Mutating a minibinder against a DNA alkylation repair protein

The starting design was an 80-residue minibinder with three helices and a trailing loop. Its target was a DNA alkylation repair protein from Undibacterium, possibly just one domain of it.

Target: MHPLIAQLDTALRPAADTQHAEKMSAYMQHQLHFLGIPTPARRALSIPFLRPYYRADFAEIQDIVLQLWGQHEREFHYCAIDLLGKARRYLPASALPFLLDLARQHAWWDSVDGLADVAGDLIRLQRQDQPQVLSQIEQAVQHPSFWIRRIAMLHQCGWRAETDSERLFRFALTLAPEQEFFIRKAIGWALRDYARHAPQEVAQFLHLHGTQLSALSRREAAKHLPVVI

Starting design: SDAELVRKANNQLAQEVEKALEEYEKTGDLEGLIKSLVKAVKKYIKEVSKVSLSWYQQESLPAFDVDDPEATIKEALKGV

This is the structural model for those sequences.
Amino acid sequence: MHPLIAQLDTALRPAADTQHAEKMSAYMQHQLHFLGIPTPARRALSIPFLRPYYRADFAEIQDIVLQLWGQHEREFHYCAIDLLGKARRYLPASALPFLLDLARQHAWWDSVDGLADVAGDLIRLQRQDQPQVLSQIEQAVQHPSFWIRRIAMLHQCGWRAETDSERLFRFALTLAPEQEFFIRKAIGWALRDYARHAPQEVAQFLHLHGTQLSALSRREAAKHLPVVI
Amino acid sequence: SDAELVRKANNQLAQEVEKALEEYEKTGDLEGLIKSLVKAVKKYIKEVSKVSLSWYQQESLPAFDVDDPEATIKEALKGV
Repeated sequence: MHPLIAQLDTALRPAADTQHAEKMSAYMQHQLHFLGIPTPARRALSIPFLRPYYRADFAEIQDIVLQLWGQHEREFHYCAIDLLGKARRYLPASALPFLLDLARQHAWWDSVDGLADVAGDLIRLQRQDQPQVLSQIEQAVQHPSFWIRRIAMLHQCGWRAETDSERLFRFALTLAPEQEFFIRKAIGWALRDYARHAPQEVAQFLHLHGTQLSALSRREAAKHLPVVI
Repeated sequence: SDAELVRKANNQLAQEVEKALEEYEKTGDLEGLIKSLVKAVKKYIKEVSKVSLSWYQQESLPAFDVDDPEATIKEALKGV
């Protein structure tokens, strides 16, 4: 067992709060188990122990993350995501399949979206030098797990001017027939995010193709657009 | 307001954490550091428990749509 795991367990477990844990569990529809430690408190307890590993080799980060992911309580999974996020600029392209495989385990929207953010940054930073990351995200939009398809839909969130709008819109249309709430929400969120940068382009997409989207996806995508006809 | 209460609680936590880390730098007492941090965190949790569900849950979870927290909470509570 990596020594960090015992250090984090020793730091976090005394701060457990049963009442707060129940509120967090209920908010996540009882899909997950919690110690009951809010994010600012969790980070205050964990960052002193995580920080030495922010630039560790990927093999060591991978070992730490897998062991944290194996813990029962969700706060350890959030610590793993925090570590991956702090290390994101130093992760190799080979981390992408690792992130996608991790996202399938203990999957719920909180972890999937956290890992989507890390995966998106990895792809954005490395797509020119390591173009297989693009091939991998193209495969992900057709993956049997809708959580992986959700990562594919979300991977360009925050890219702004660096967004490949052809890929964004194509993924939205590819996923548009799905009835799954988490996919419909991801389509709307990703389009809304890009609309903050390119409102006219998203408005035109909705004008031409909006009837292919669910009402939920259209409403979310258009939330901050001036007029939707 | 709940947002002001949470910001104040976050600032108090940051001050307590900084104090605990400064003391640790002087003593090297890791067990003492952990005890001090846990004490500060328990105080923090008590303070933020006073706010509405939407605000403290937004601060408690890593991936949250801050643009529409009420809608996100409602949909999460309904399930798929």

The binder's first two helices lay across a largely nonpolar target surface that included Pro14, Pro38, Pro40, Leu45 and Phe49. Its third helix reached the target's His20, Tyr27 and Thr39, and aspartates in its loop paired with positively charged target residues. All structures and outcomes here were computed by a model, and no binding was measured. Each mutant was made from the running best and compared with it.

The first mutant, L30E, was predicted to outperform the starting design. The binder's Leu30, in the second helix, had rested against the target's Phe49. Glutamate kept that contact and added a hydrogen bond to the target's Gln7, with some movement of the binder. Its short carbon chain and polar tip probably suited a spot where a ring and an amide lay close together. This became the running best.

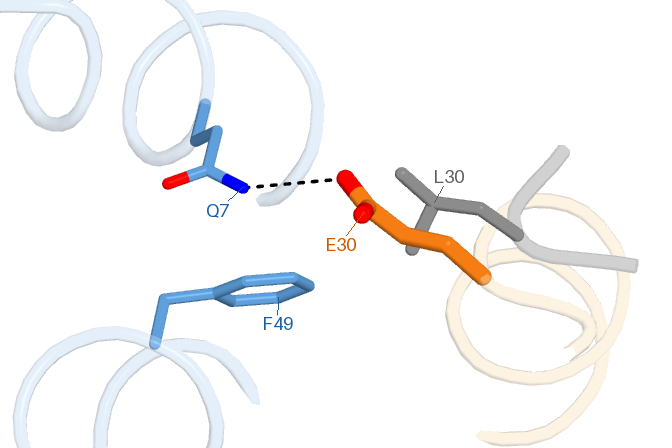
L30E beside the target's Gln7 and Phe49, with the old side chain gray, the new one orange and target residues blue. The close-ups each come from a single predicted structure, whose polar contacts are dashed; only those that persist from model to model count as bonds in the text.

Relative to the running best, V38W gave a poorer predicted binder. Val38, also in the second helix, had touched the target's Pro14. Tryptophan did too, and hydrogen-bonded to the target's Ala11 backbone, but the binder moved and its Lys42 lost a hydrogen bond to the Pro14 backbone. The large ring may have been hard to accommodate.

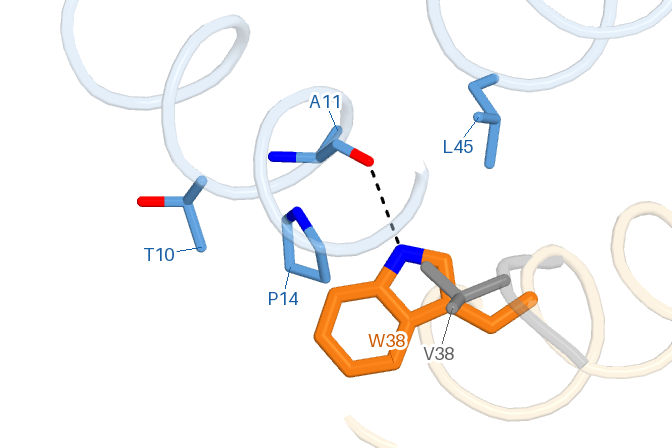
V38W with the target's Thr10, Ala11, Pro14 and Leu45.

E30F was predicted to make the binder looser. The model could not place this mutant reliably, so its contacts are unknown. Phenylalanine might seem a natural partner for the target's Phe49, but its side chain cannot replace glutamate's hydrogen bond to the target's Gln7.

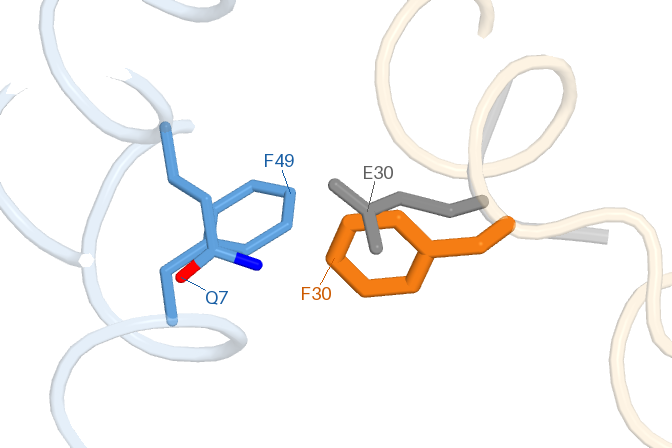
E30F laid onto the earlier design's pose, with the target's Gln7 and Phe49.

For I45K, the model expected binding to fall sharply. Ile45, in the binder's second helix, had sat against the target's Asp17, His20 and Pro38. Lysine could in principle pair with the aspartate, but no trustworthy arrangement emerged to show what it did.

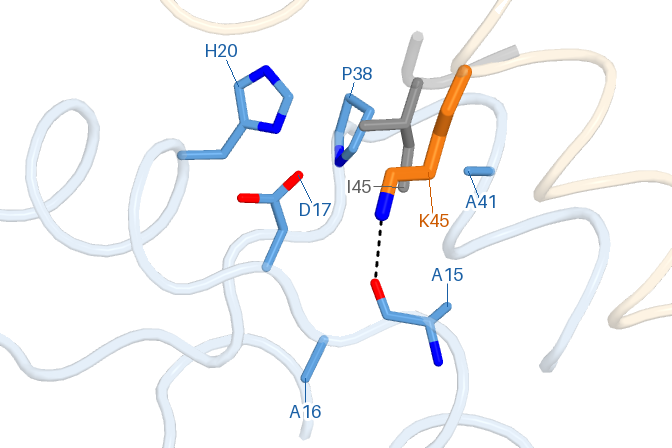
I45K with target residues including Asp17, His20 and Pro38.

The I45W variant was predicted to bind much less avidly than the running best. Again the binder's placement was uncertain. A rigid double ring may have fitted poorly where isoleucine had met the target's Pro38, though no contacts were available to support that idea.

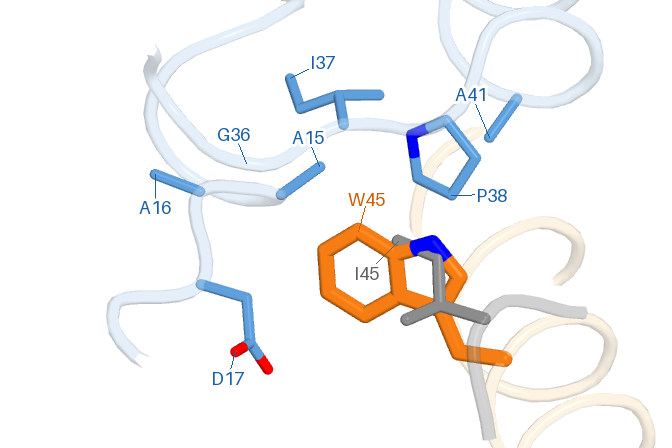
I45W with target residues including Asp17, Gly36 and Pro38.

The predicted effect of P62S was much stronger binding. In the running best, Pro62, just past the binder's third helix, had no consistent target partner. Serine touched the target's Pro40, and the binder resettled with its Trp55 against the target's Met24, Tyr27 and Met28, giving up some contacts elsewhere. Proline restricts the backbone, so removing it plausibly let this region find a better seat. The swap was carried forward.

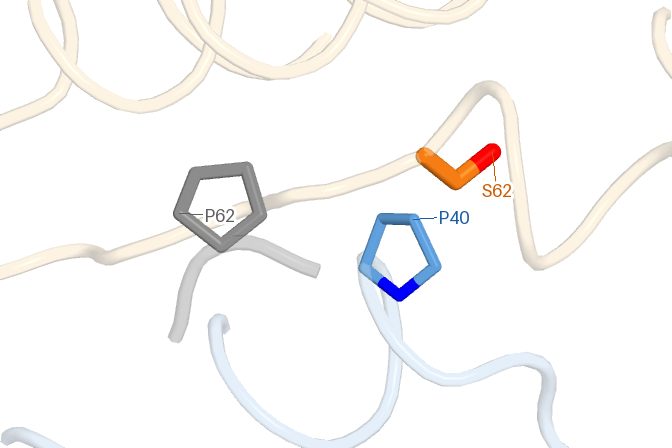
P62S near the target's Pro40, with the old binder laid onto the new pose.

The E59Q mutant was predicted to underperform the running best. Glu59, in the third helix, had hydrogen-bonded to both the backbone and side chain of the target's Thr39, and glutamine did the same. The binder's Phe64 left the target's Pro40, but the contacts offered no clear explanation. A charged carboxylate may simply accept those bonds more strongly than a neutral amide.

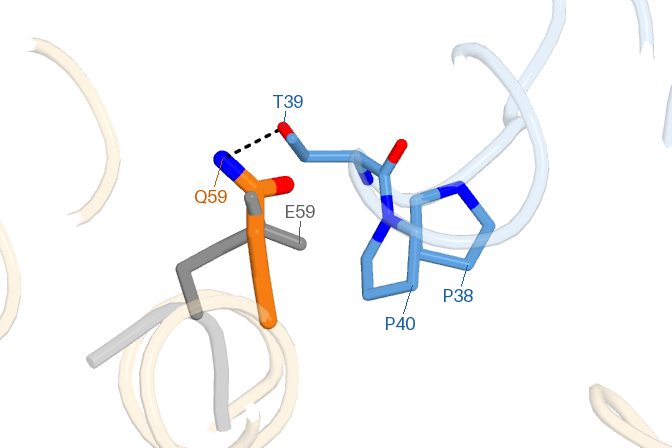
E59Q with the target's Pro38, Thr39 and Pro40.

E30L, which restored the original leucine, made the binder a poorer one in the prediction. The contact with the target's Phe49 survived, while the hydrogen bond to its Gln7 disappeared. New contacts from the binder's Ile45 and Ser49 to the target's His20 apparently did not compensate.

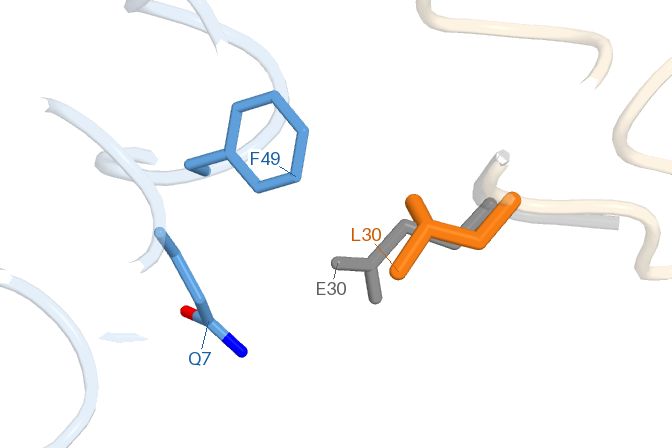
E30L with the target's Gln7 and Phe49.

As modelled, E25D made the binder far looser. Neither residue at this first-helix position touched the target consistently. Yet the binder shifted, its Tyr56 and Phe64 leaving the target's Trp109 and Ala44, and its Asp65 losing a salt bridge to the target's Lys86. Aspartate favors helices less than glutamate does, so the effect may have come through the binder's own structure.

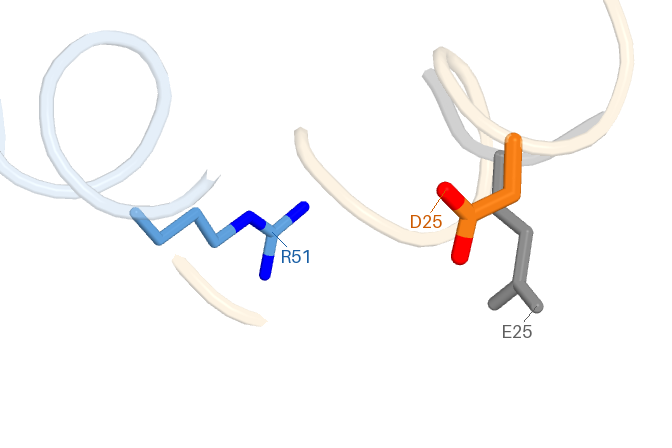
E25D with the target's Arg51.

For I45R and E70K together, the model expected binding to rise. Arginine kept isoleucine's contact with the target's Pro38, formed a salt bridge with its Asp17 and hydrogen-bonded to the backbone of its Ala15 and Gly36. A guanidinium group can serve several such acceptors at once. Position 70, in the binder's loop, had no regular target contact before or after. Arg45 was the more visible change, but neither swap was tested alone, so the credit belonged to the pair. Both joined the running best.

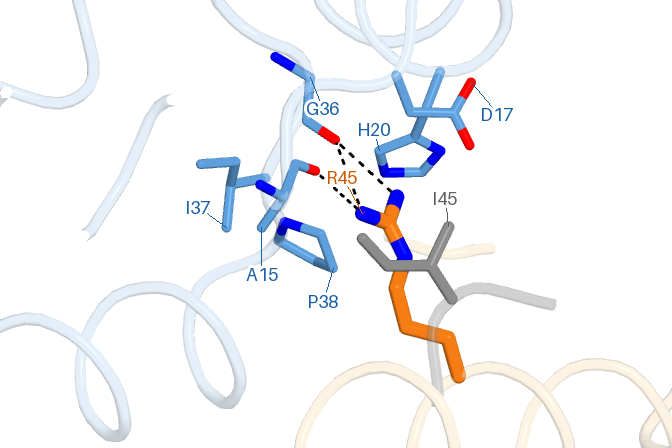
I45R with target residues including Ala15, Asp17, Gly36 and Pro38.

The W55R variant was expected to bind far less avidly. Trp55, in the third helix, had lain against the target's His20, Met24 and Tyr27, whereas arginine found no lasting partner. The binder moved, and its Arg45 lost the target's Gly36 and Pro38. That patch of rings and methionine seemed to need a broad, nonpolar face.

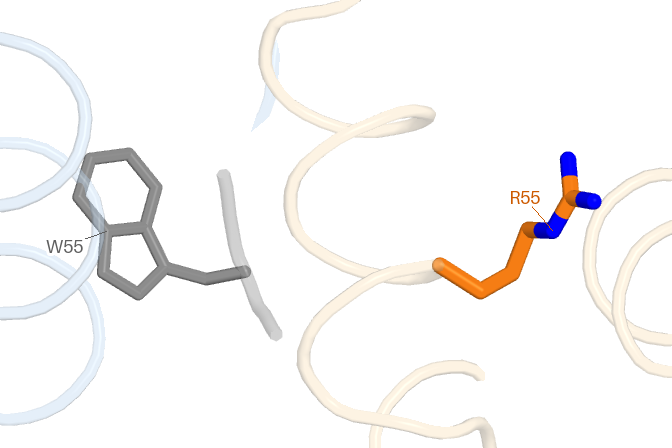
W55R, with the old binder laid onto the new pose and no target residue near enough to draw.

The predicted effect of V38P with K78L was weaker binding. Proline lost valine's contact with the target's Pro14 and only grazed its Leu45. In the binder's loop, leucine just brushed the target's Trp109, where lysine had made no regular contact. The binder shifted, and its Glu30 and Leu33 came away from the target's Phe49. Proline could have distorted the second helix, but the two swaps were not separated.

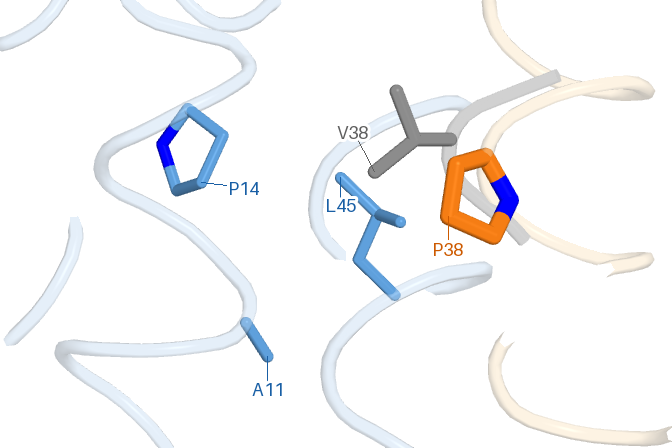
V38P with the target's Ala11, Pro14 and Leu45.

The D67M mutant was predicted to perform like the running best. The loop's Asp67 had formed salt bridges with the target's Arg51 and Lys86 and a hydrogen bond with its Tyr54. Methionine kept none of these, and as the binder moved, its Asp65 also lost Lys86. Exposed charge pairs compete with water and can be worth less than they appear.

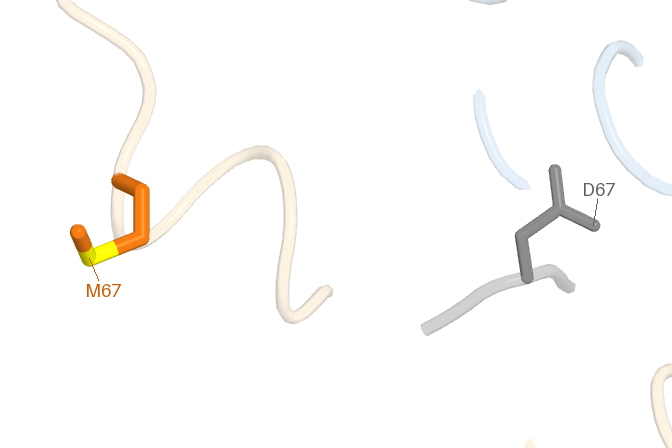
D67M, with the old binder laid onto the new pose and no target residue close enough to show.

Relative to the running best, Y44N gave an equivalent predicted binder. Tyr44, in the second helix, had touched the target's Pro40, and the smaller asparagine did not. The binder's Asn10 picked up a contact with that proline, perhaps offsetting the loss. The swap was not kept.

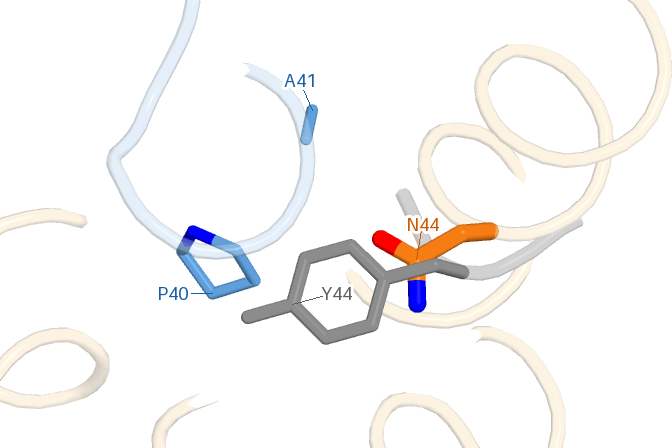
Y44N with the target's Pro40 and Ala41.

D65Q was predicted to make the binder much looser. Glutamine lost Asp65's salt bridge to the target's Lys86, the binder shifted, and the neighboring Phe64 and Val66 lost contacts with the target's Arg43 and Ile47. The same bridge had vanished in D67M without a predicted cost, so it was probably not the whole reason. Aspartate may also have helped shape the loop.

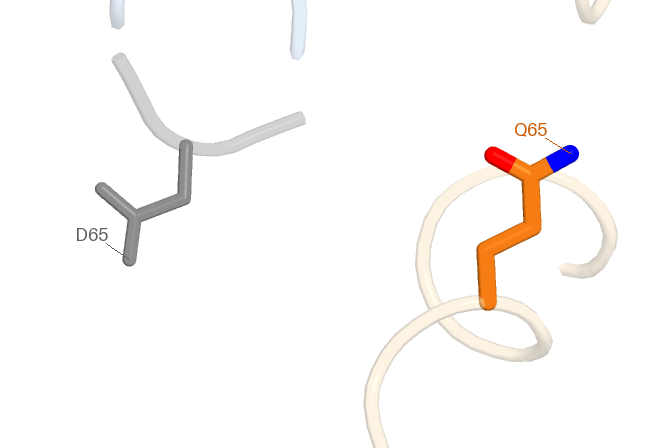
D65Q, with the old binder laid onto the new pose and no target residue within drawing distance.

For R45Y, the model expected binding to hold. Tyrosine gave up arginine's bonds to the target's Asp17 and Gly36, but kept the hydrogen bond to its Ala15 backbone and lay against its His20, Pro38 and Ala41. The site therefore seemed to require no positive charge and to tolerate a ring. Lysine and tryptophan had been tested in an earlier background, which limited comparison. Arginine stayed.

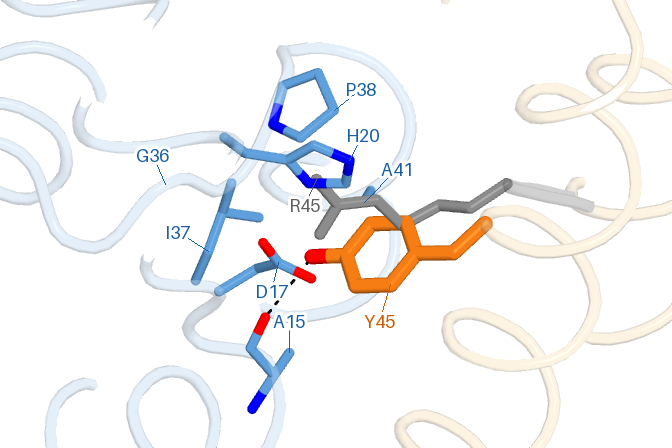
R45Y with target residues including Ala15, His20, Pro38 and Ala41.

The E30L variant, now made in the newer running best, was predicted to bind less avidly. Leucine again kept the target's Phe49 and lost its Gln7, which strengthened the inference that glutamate's hydrogen bond mattered.

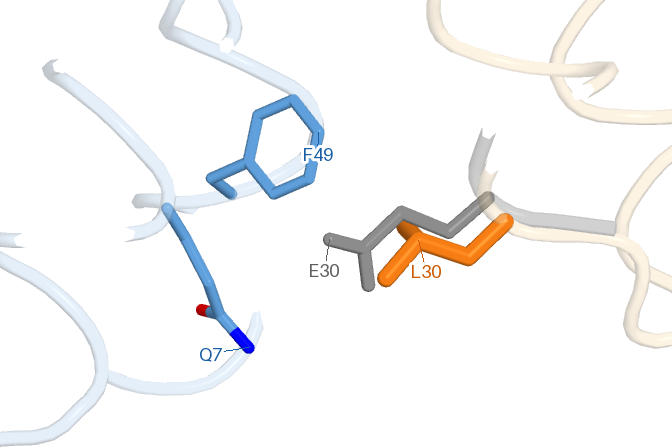
E30L in the later background, with the target's Gln7 and Phe49.

The best design overall carried L30E, I45R, P62S and E70K. It was predicted to bind far better than the start, and its interface was modelled with confidence.

Final design: SDAELVRKANNQLAQEVEKALEEYEKTGDEEGLIKSLVKAVKKYRKEVSKVSLSWYQQESLSAFDVDDPKATIKEALKGV

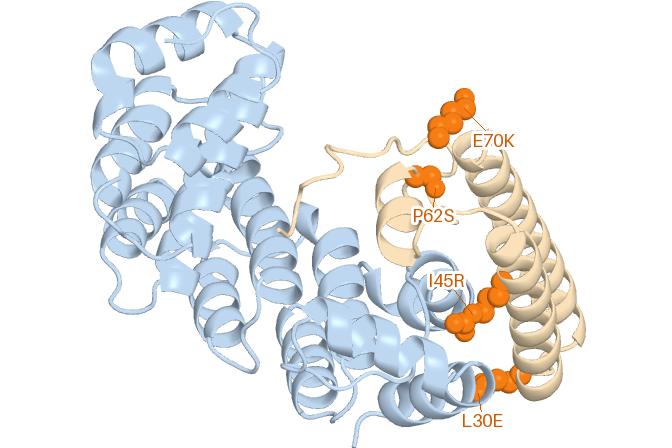
The final complex, with the target pale blue, the binder pale orange and side chains that differ from the start shown as orange spheres.

Against this target, the predictions favored a nonpolar core with well-placed polar groups around it. The binder's Leu13, Val17, Leu21, Leu33, Ile34, Leu37 and Val41 covered target residues from Ala44 to Phe49, though none was varied. The tested positions favored glutamate at 30 for the target's Gln7 and Phe49, compact valine at 38 for its Pro14, tryptophan at 55 for its Met24 and Tyr27, and glutamate at 59 for its Thr39. At 45, with Lys70 present, arginine and tyrosine did equally well, each reaching the target's Ala15 backbone while touching its Pro38. The loop did best with serine at 62 and aspartate at 65, while Tyr44 and Asp67 were each replaceable.

The predictions argued against leucine or phenylalanine at 30, tryptophan and possibly proline at 38, lysine or tryptophan at 45, arginine at 55 and proline at 62. They also disfavored the mild-looking swaps E25D, E59Q and D65Q, so a similar side chain was no safe substitute, even at a position that made no lasting contact with the target.